The target was a phosphoenolpyruvate--glycerone phosphotransferase from the Terrabacteria group, possibly a single domain of the full protein. Its binding site was a largely helical surface with a hydrophobic center and charged residues around the rim.

Target sequence: MVGIVLVSHSPRIAEGTLDLVKQMVGDKVPIEIAAGTADGRLGTDAAAIERKIRKVHEGDGVLVMVDLGSAVLSAEFAIENLGEPLKSATVIADAPFVEGTVAAAIEASFGKSLAEVRAAAEGVKAYSKLG

Starting binder, a 68-residue miniprotein: RKLSKKERREVIKDMISRLIEILKSNGNDGFSELVDFLEELKKSVDSIDDKVVDELQTGITRIALKAL

All structures and binding outcomes here came from computation, and none was measured in an experiment.

The binder faced the target with helices 1 and 3, covering target residues M24, V102, A103, I106 and F110. Target Q23, K28, K112 and Y127 lay around this patch. Each variant was made from the best design so far and compared with it. Mutations always refer to the binder.

The first variant was D14K+R18P, both in helix 1. D14 had formed a salt bridge with target K28, while R18 had lain against target M24 and hydrogen-bonded to the backbone of Q23. Once these mutations were made, the binder was predicted to grip more loosely than the starting design. K14 put a positive charge near target K28, and P18 only grazed Q23. Proline also lacks the backbone NH that a helix needs, so it may have cost both contacts and helix stability.

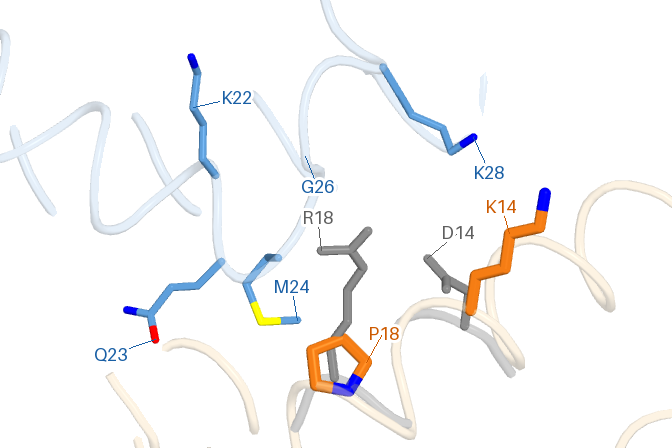
D14K+R18P near target Q23, M24 and K28, with old side chains in gray, new ones in orange and target residues in blue. Each close-up shows one of several predicted models, with close polar atoms joined by dashes; the discussion ignores those that don't recur across predictions.

I12Q+L19I+I22F changed three hydrophobic residues of helix 1, which had touched target F110, M24 and Q23, respectively. Carrying these mutations, the modelled complex appeared less stable. Each new side chain kept its partner, but binder M15 lost contact with F110, despite small gains elsewhere. A polar glutamine beside the aromatic ring or the altered shapes at 19 and 22 could have been responsible.

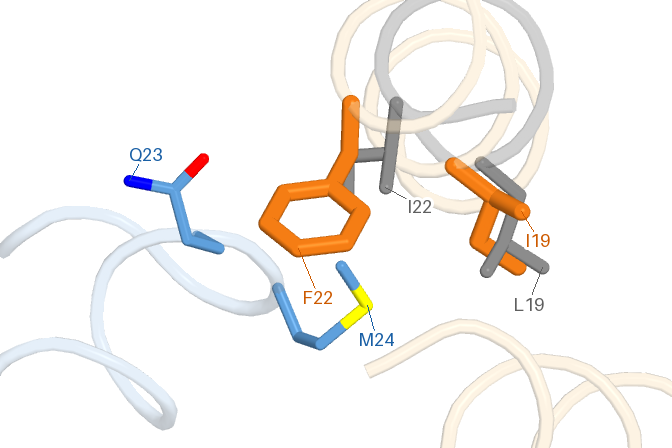
L19I and I22F beside target Q23 and M24.

R18E alone replaced the arginine that had reached target Q23 and M24. With this mutation, the predicted hold on the target loosened. E18 made only a glancing contact with Q23 and no longer reached M24. Glutamate is shorter and cannot donate a hydrogen bond to a backbone carbonyl, so the site probably suited a long, positive side chain better.

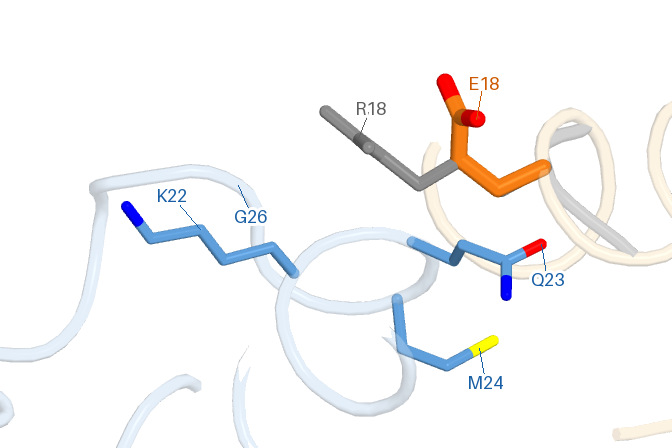
R18E with target K22, Q23, M24 and G26.

Q57E, in helix 3, changed a glutamine that had rested against target F110. Predicted affinity was raised, and this variant became the best design so far. E57 kept the F110 contact and added a salt bridge to target K112, while binder L3 and V11 picked up G111 and S109. Glutamate has nearly the shape of glutamine, so it likely supplied a complementary charge without upsetting the fit.

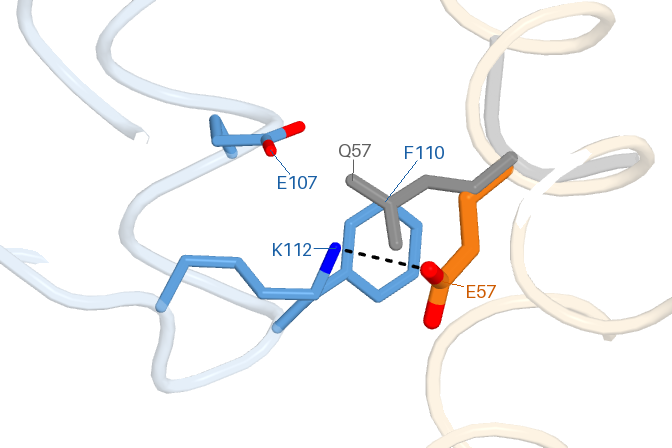
Q57E with target E107, F110 and K112.

In V11A+R62K, the valine in helix 1 had touched target S109 and F110, and the arginine in helix 3 had lain against Y127. The pair weakened the computed association. A11 kept only F110, and K62 stayed on Y127. Binder T61 gained a hydrogen bond to target E107, while L68 lost Q23. Lysine may have covered the tyrosine ring less well than arginine's flat guanidinium group, but the two mutations could not be separated here.

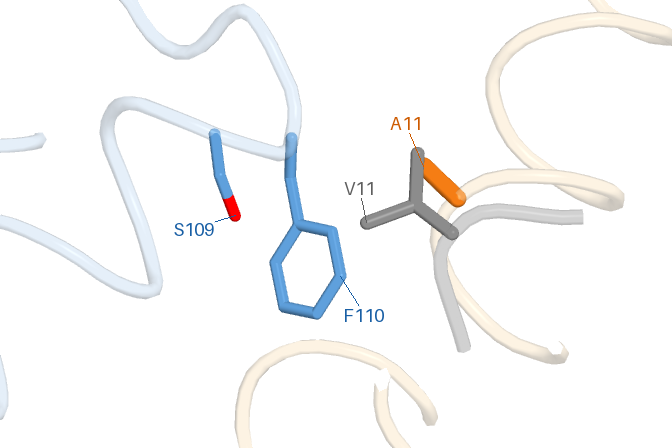
V11A beside target S109 and F110.

E57D shortened the side chain that had touched target F110 and paired with K112. Its predicted effect was to reduce engagement with the target. D57 kept both contacts, but its carboxylate now sat close to target E107. Glutamate's extra methylene probably let it reach the lysine while staying clear of that like charge.

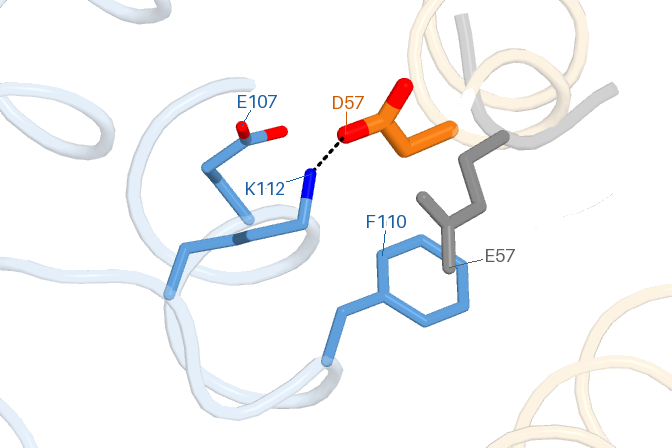
E57D among target E107, F110 and K112.

A64E replaced a small helix 3 residue that had sat against target M24. Once it was made, the binder was expected to grip far more loosely, and no reliable bound arrangement emerged. There were therefore no new contacts to interpret. A plausible cause was forcing a larger, charged group into the hydrophobic area around target M24, V102 and I106.

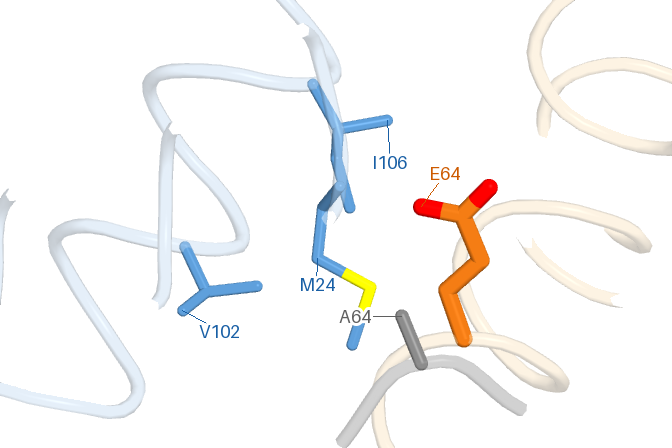
A64E with target M24, V102 and I106.

Next came L3Y+I12L+S17G. L3, in the N-terminal loop, had touched target F110 and G111. In helix 1, I12 had touched F110 and S17 had no lasting contact. Carrying all three, the modelled complex appeared more stable, and they were carried forward with Q57E. Y3 kept the leucine's contacts, lay against target S109 and hydrogen-bonded to its backbone. L12 stayed on F110, joined by binder I60, while V11 lost S109 and G17 remained out of contact. Fuller coverage around F110 may explain the gain, though no mutation was isolated.

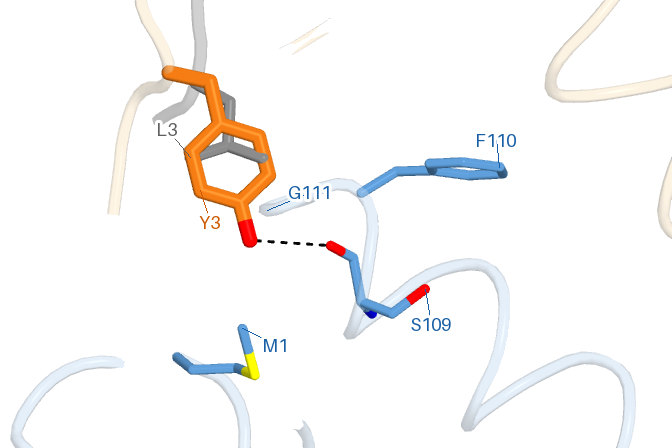
L3Y with target M1, S109, F110 and G111.

L12R+L19V+D54Y altered the leucines that had touched target F110 and M24, plus a helix 3 aspartate that by then had no steady partner. With these mutations, the predicted hold loosened sharply. R12 still met F110 and Y54 reached target K112 and E116, but V19 scarcely reached M24. Binder I22 and L65 also lost Q23 and V124. New contacts at the rim apparently could not make up for a charge beside F110 and thinner packing at M24.

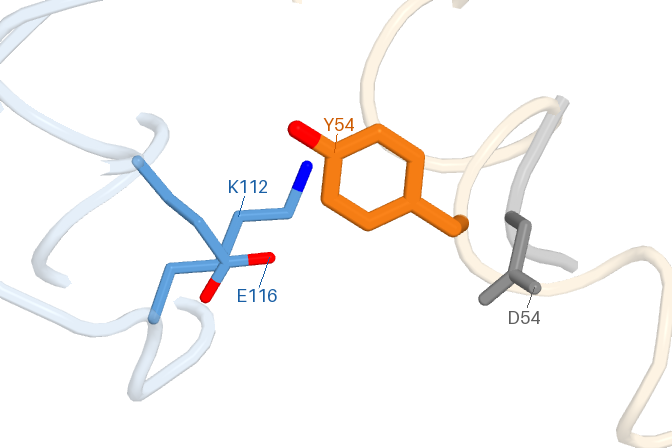
D54Y beside target K112 and E116.

D14P+L68Y changed the aspartate paired with target K28 and the C-terminal leucine, which had touched Q23, M24 and V102. Predicted affinity was lowered. Y68 kept those contacts and added target L20, including a hydrogen bond to its backbone, whereas P14 had no lasting partner. Proline may have distorted helix 1, although a cost from the bulkier tyrosine could not be excluded.

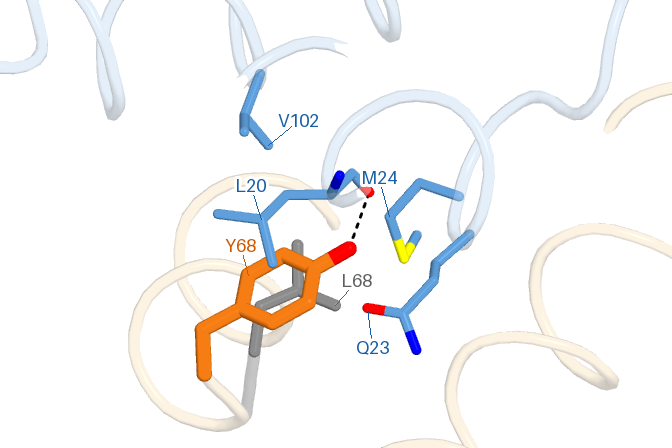
L68Y with target L20, Q23, M24 and V102.

In Y3N+L12I, the tyrosine had covered target S109, F110 and G111 and bonded to the S109 backbone, and the leucine had touched F110. The pair weakened the predicted association. N3 hydrogen-bonded to the backbone of both S109 and F110 but no longer lay against S109. I12 still touched F110, while binder I60 lost it. This suggested that an extra hydrogen bond was no substitute for close packing here.

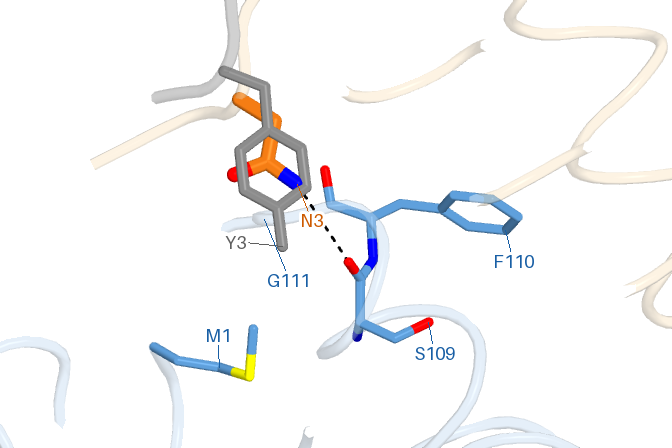
Y3N with target M1, S109, F110 and G111.

D14K was then tried alone, again removing the salt bridge to target K28. Computed engagement was comparable to that of the best design so far, and the mutation was not kept. K14 made no steady contact. The salt bridge thus seemed dispensable, which pointed to the prolines or L68Y in the earlier variants that changed D14, though one had a different background.

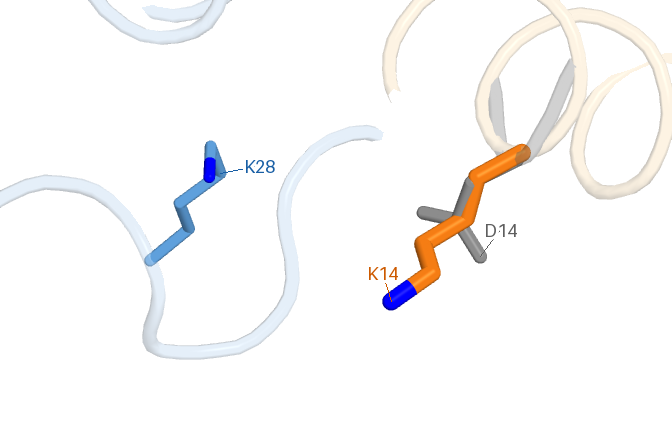
D14K near target K28.

Y3Q+V11M+T61K changed the tyrosine over target S109 to G111, the valine on F110 and a helix 3 threonine on A103. Once these were made, the predicted grip was much looser. Q3 kept the backbone hydrogen bond but lost the packing against S109, and binder I60 lost F110. M11 added target K28 and S109, and K61 added I106 and a salt bridge to E107. These gains did not explain the result; the lost ring or crowding by two longer side chains might have.

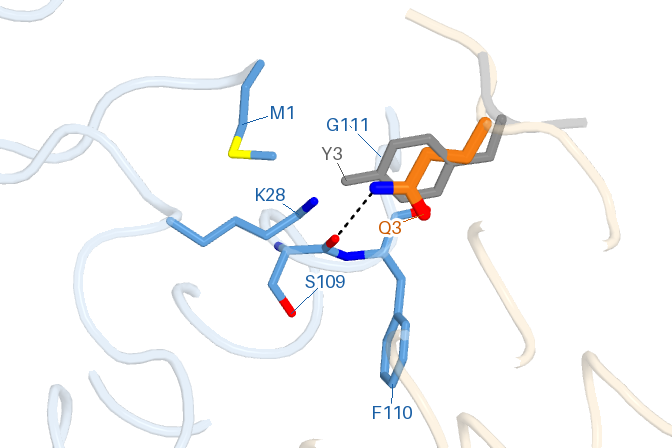
Y3Q with target M1, K28, S109, F110 and G111.

Y3L+V11T+L12F altered three residues that had all touched target F110, with Y3 also meeting S109 and G111. Carrying them, the modelled complex appeared less stable. All three still reached F110 and T11 added S109, but L3 lost both the hydrogen bond and the packing at S109. That again fitted a preference for tyrosine, although the polar T11 or bulky F12 could have contributed.

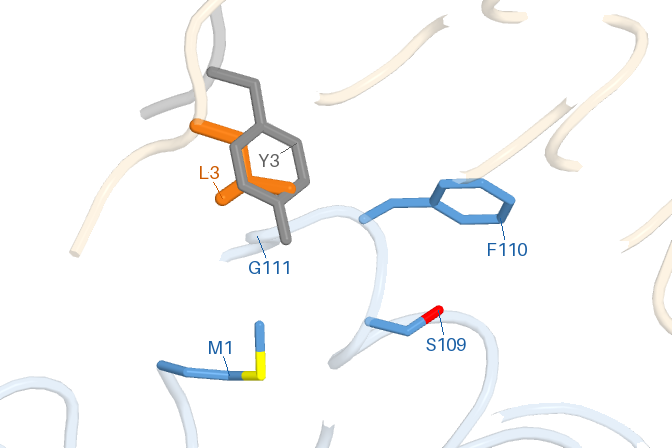
Y3L with target M1, S109, F110 and G111.

R1S+L41T changed the first residue and a leucine in helix 2, neither of which had a steady target contact at that stage. With this pair, the predicted hold tightened, and the variant became the best design so far. S1 only brushed target G111, and T41 stayed out of contact. The contacts did not explain the improvement.

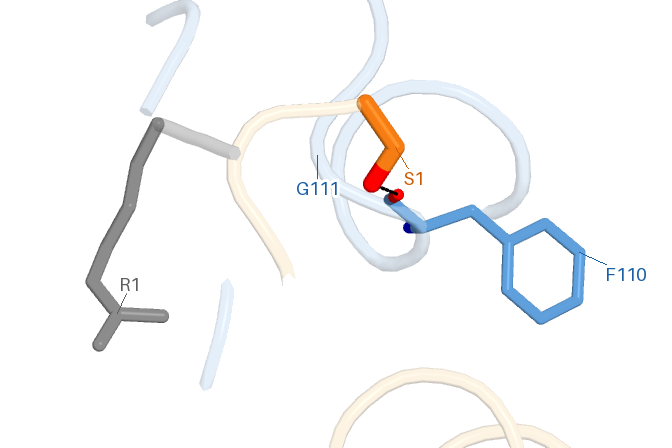
R1S near target F110 and G111, with the previous binder superimposed on the new pose.

In V11A+R18K, the valine had touched target F110 and the arginine M24. Predicted affinity was essentially unchanged, and neither mutation was kept. Both contacts persisted, and binder S1 and Y3 gained contacts with target K112 and S109. Lysine, long and positive, seemed able to stand in at 18. The tolerance of A11 also cast suspicion on R62K in the earlier pair, though the background had changed.

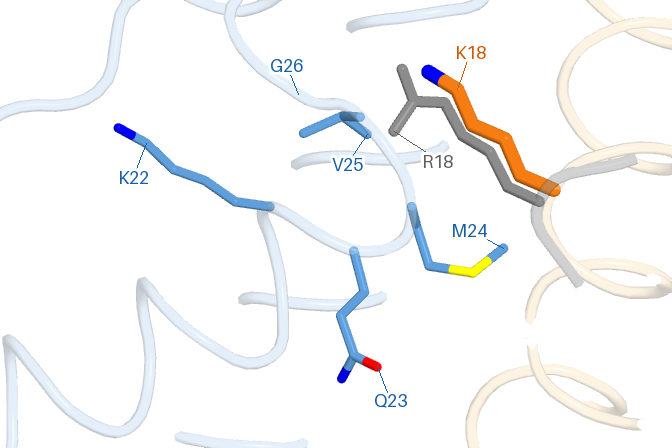
R18K with target Q23, M24 and V25.

K2R+E57D changed a loop lysine that had just grazed target G111 and the glutamate that had met F110 and K112. Together they greatly weakened the computed association. R2 formed a salt bridge with target D60 and a backbone hydrogen bond with G111, but binder Y3 lost its bond to S109 and M15 lost M24. D57 kept its partners but again lay near target E107. That repulsion, perhaps compounded by a shifted N-terminal loop, was the likely cause.

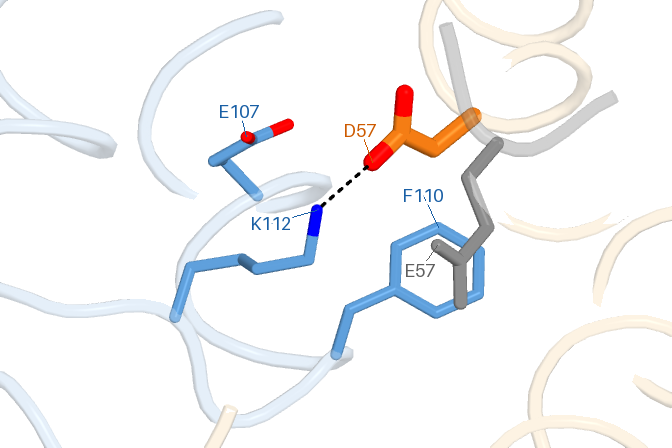
E57D with target E107, F110 and K112.

A64L enlarged the alanine that had sat against target M24. The predicted effect was reduced engagement. L64 still touched M24 and binder I22 gained it, but M15 lost target I106, L19 lost M24 and L68 lost Q23. Even a hydrophobic side chain seemed too large here, probably propping its neighbors away from the target.

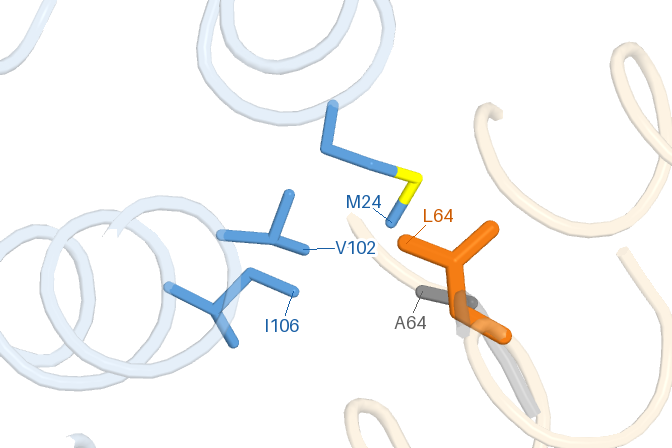
A64L with target M24, V102 and I106.

The best design overall carried R1S+L3Y+I12L+S17G+L41T+Q57E. It was predicted to bind far better than the starting design, with a confidently modelled interface.

Final sequence: SKYSKKERREVLKDMIGRLIEILKSNGNDGFSELVDFLEETKKSVDSIDDKVVDELETGITRIALKAL

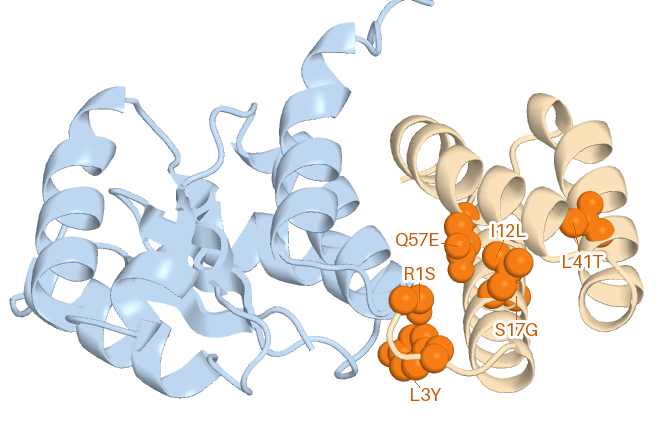
The whole final complex, with the target in pale blue, the binder in pale orange and side chains that differ from the start as orange spheres.

The predictions favored a binder that closely covered two hydrophobic target residues, F110 and M24. Around F110, they favored tyrosine at binder position 3, which also bonded to the S109 backbone, leucine at 12 and a small residue at 11, though these preferences came from combined mutations. Around M24, they favored a long, positive residue at 18 and alanine at 64, alongside the retained M15, L19 and L68. Binder I60, T61, R62 and L65 completed the interface over target I106, A103, Y127 and V102. The clearest single gain was glutamate at 57, which paired with target K112 while avoiding E107; the salt bridge from binder D14 seemed optional.

The predictions argued against aspartate at 57, glutamate at 18, and bulk or charge at 64. Less directly, they disfavored proline in helix 1, polar or charged residues at 12, and extra rim contacts gained at the expense of central packing.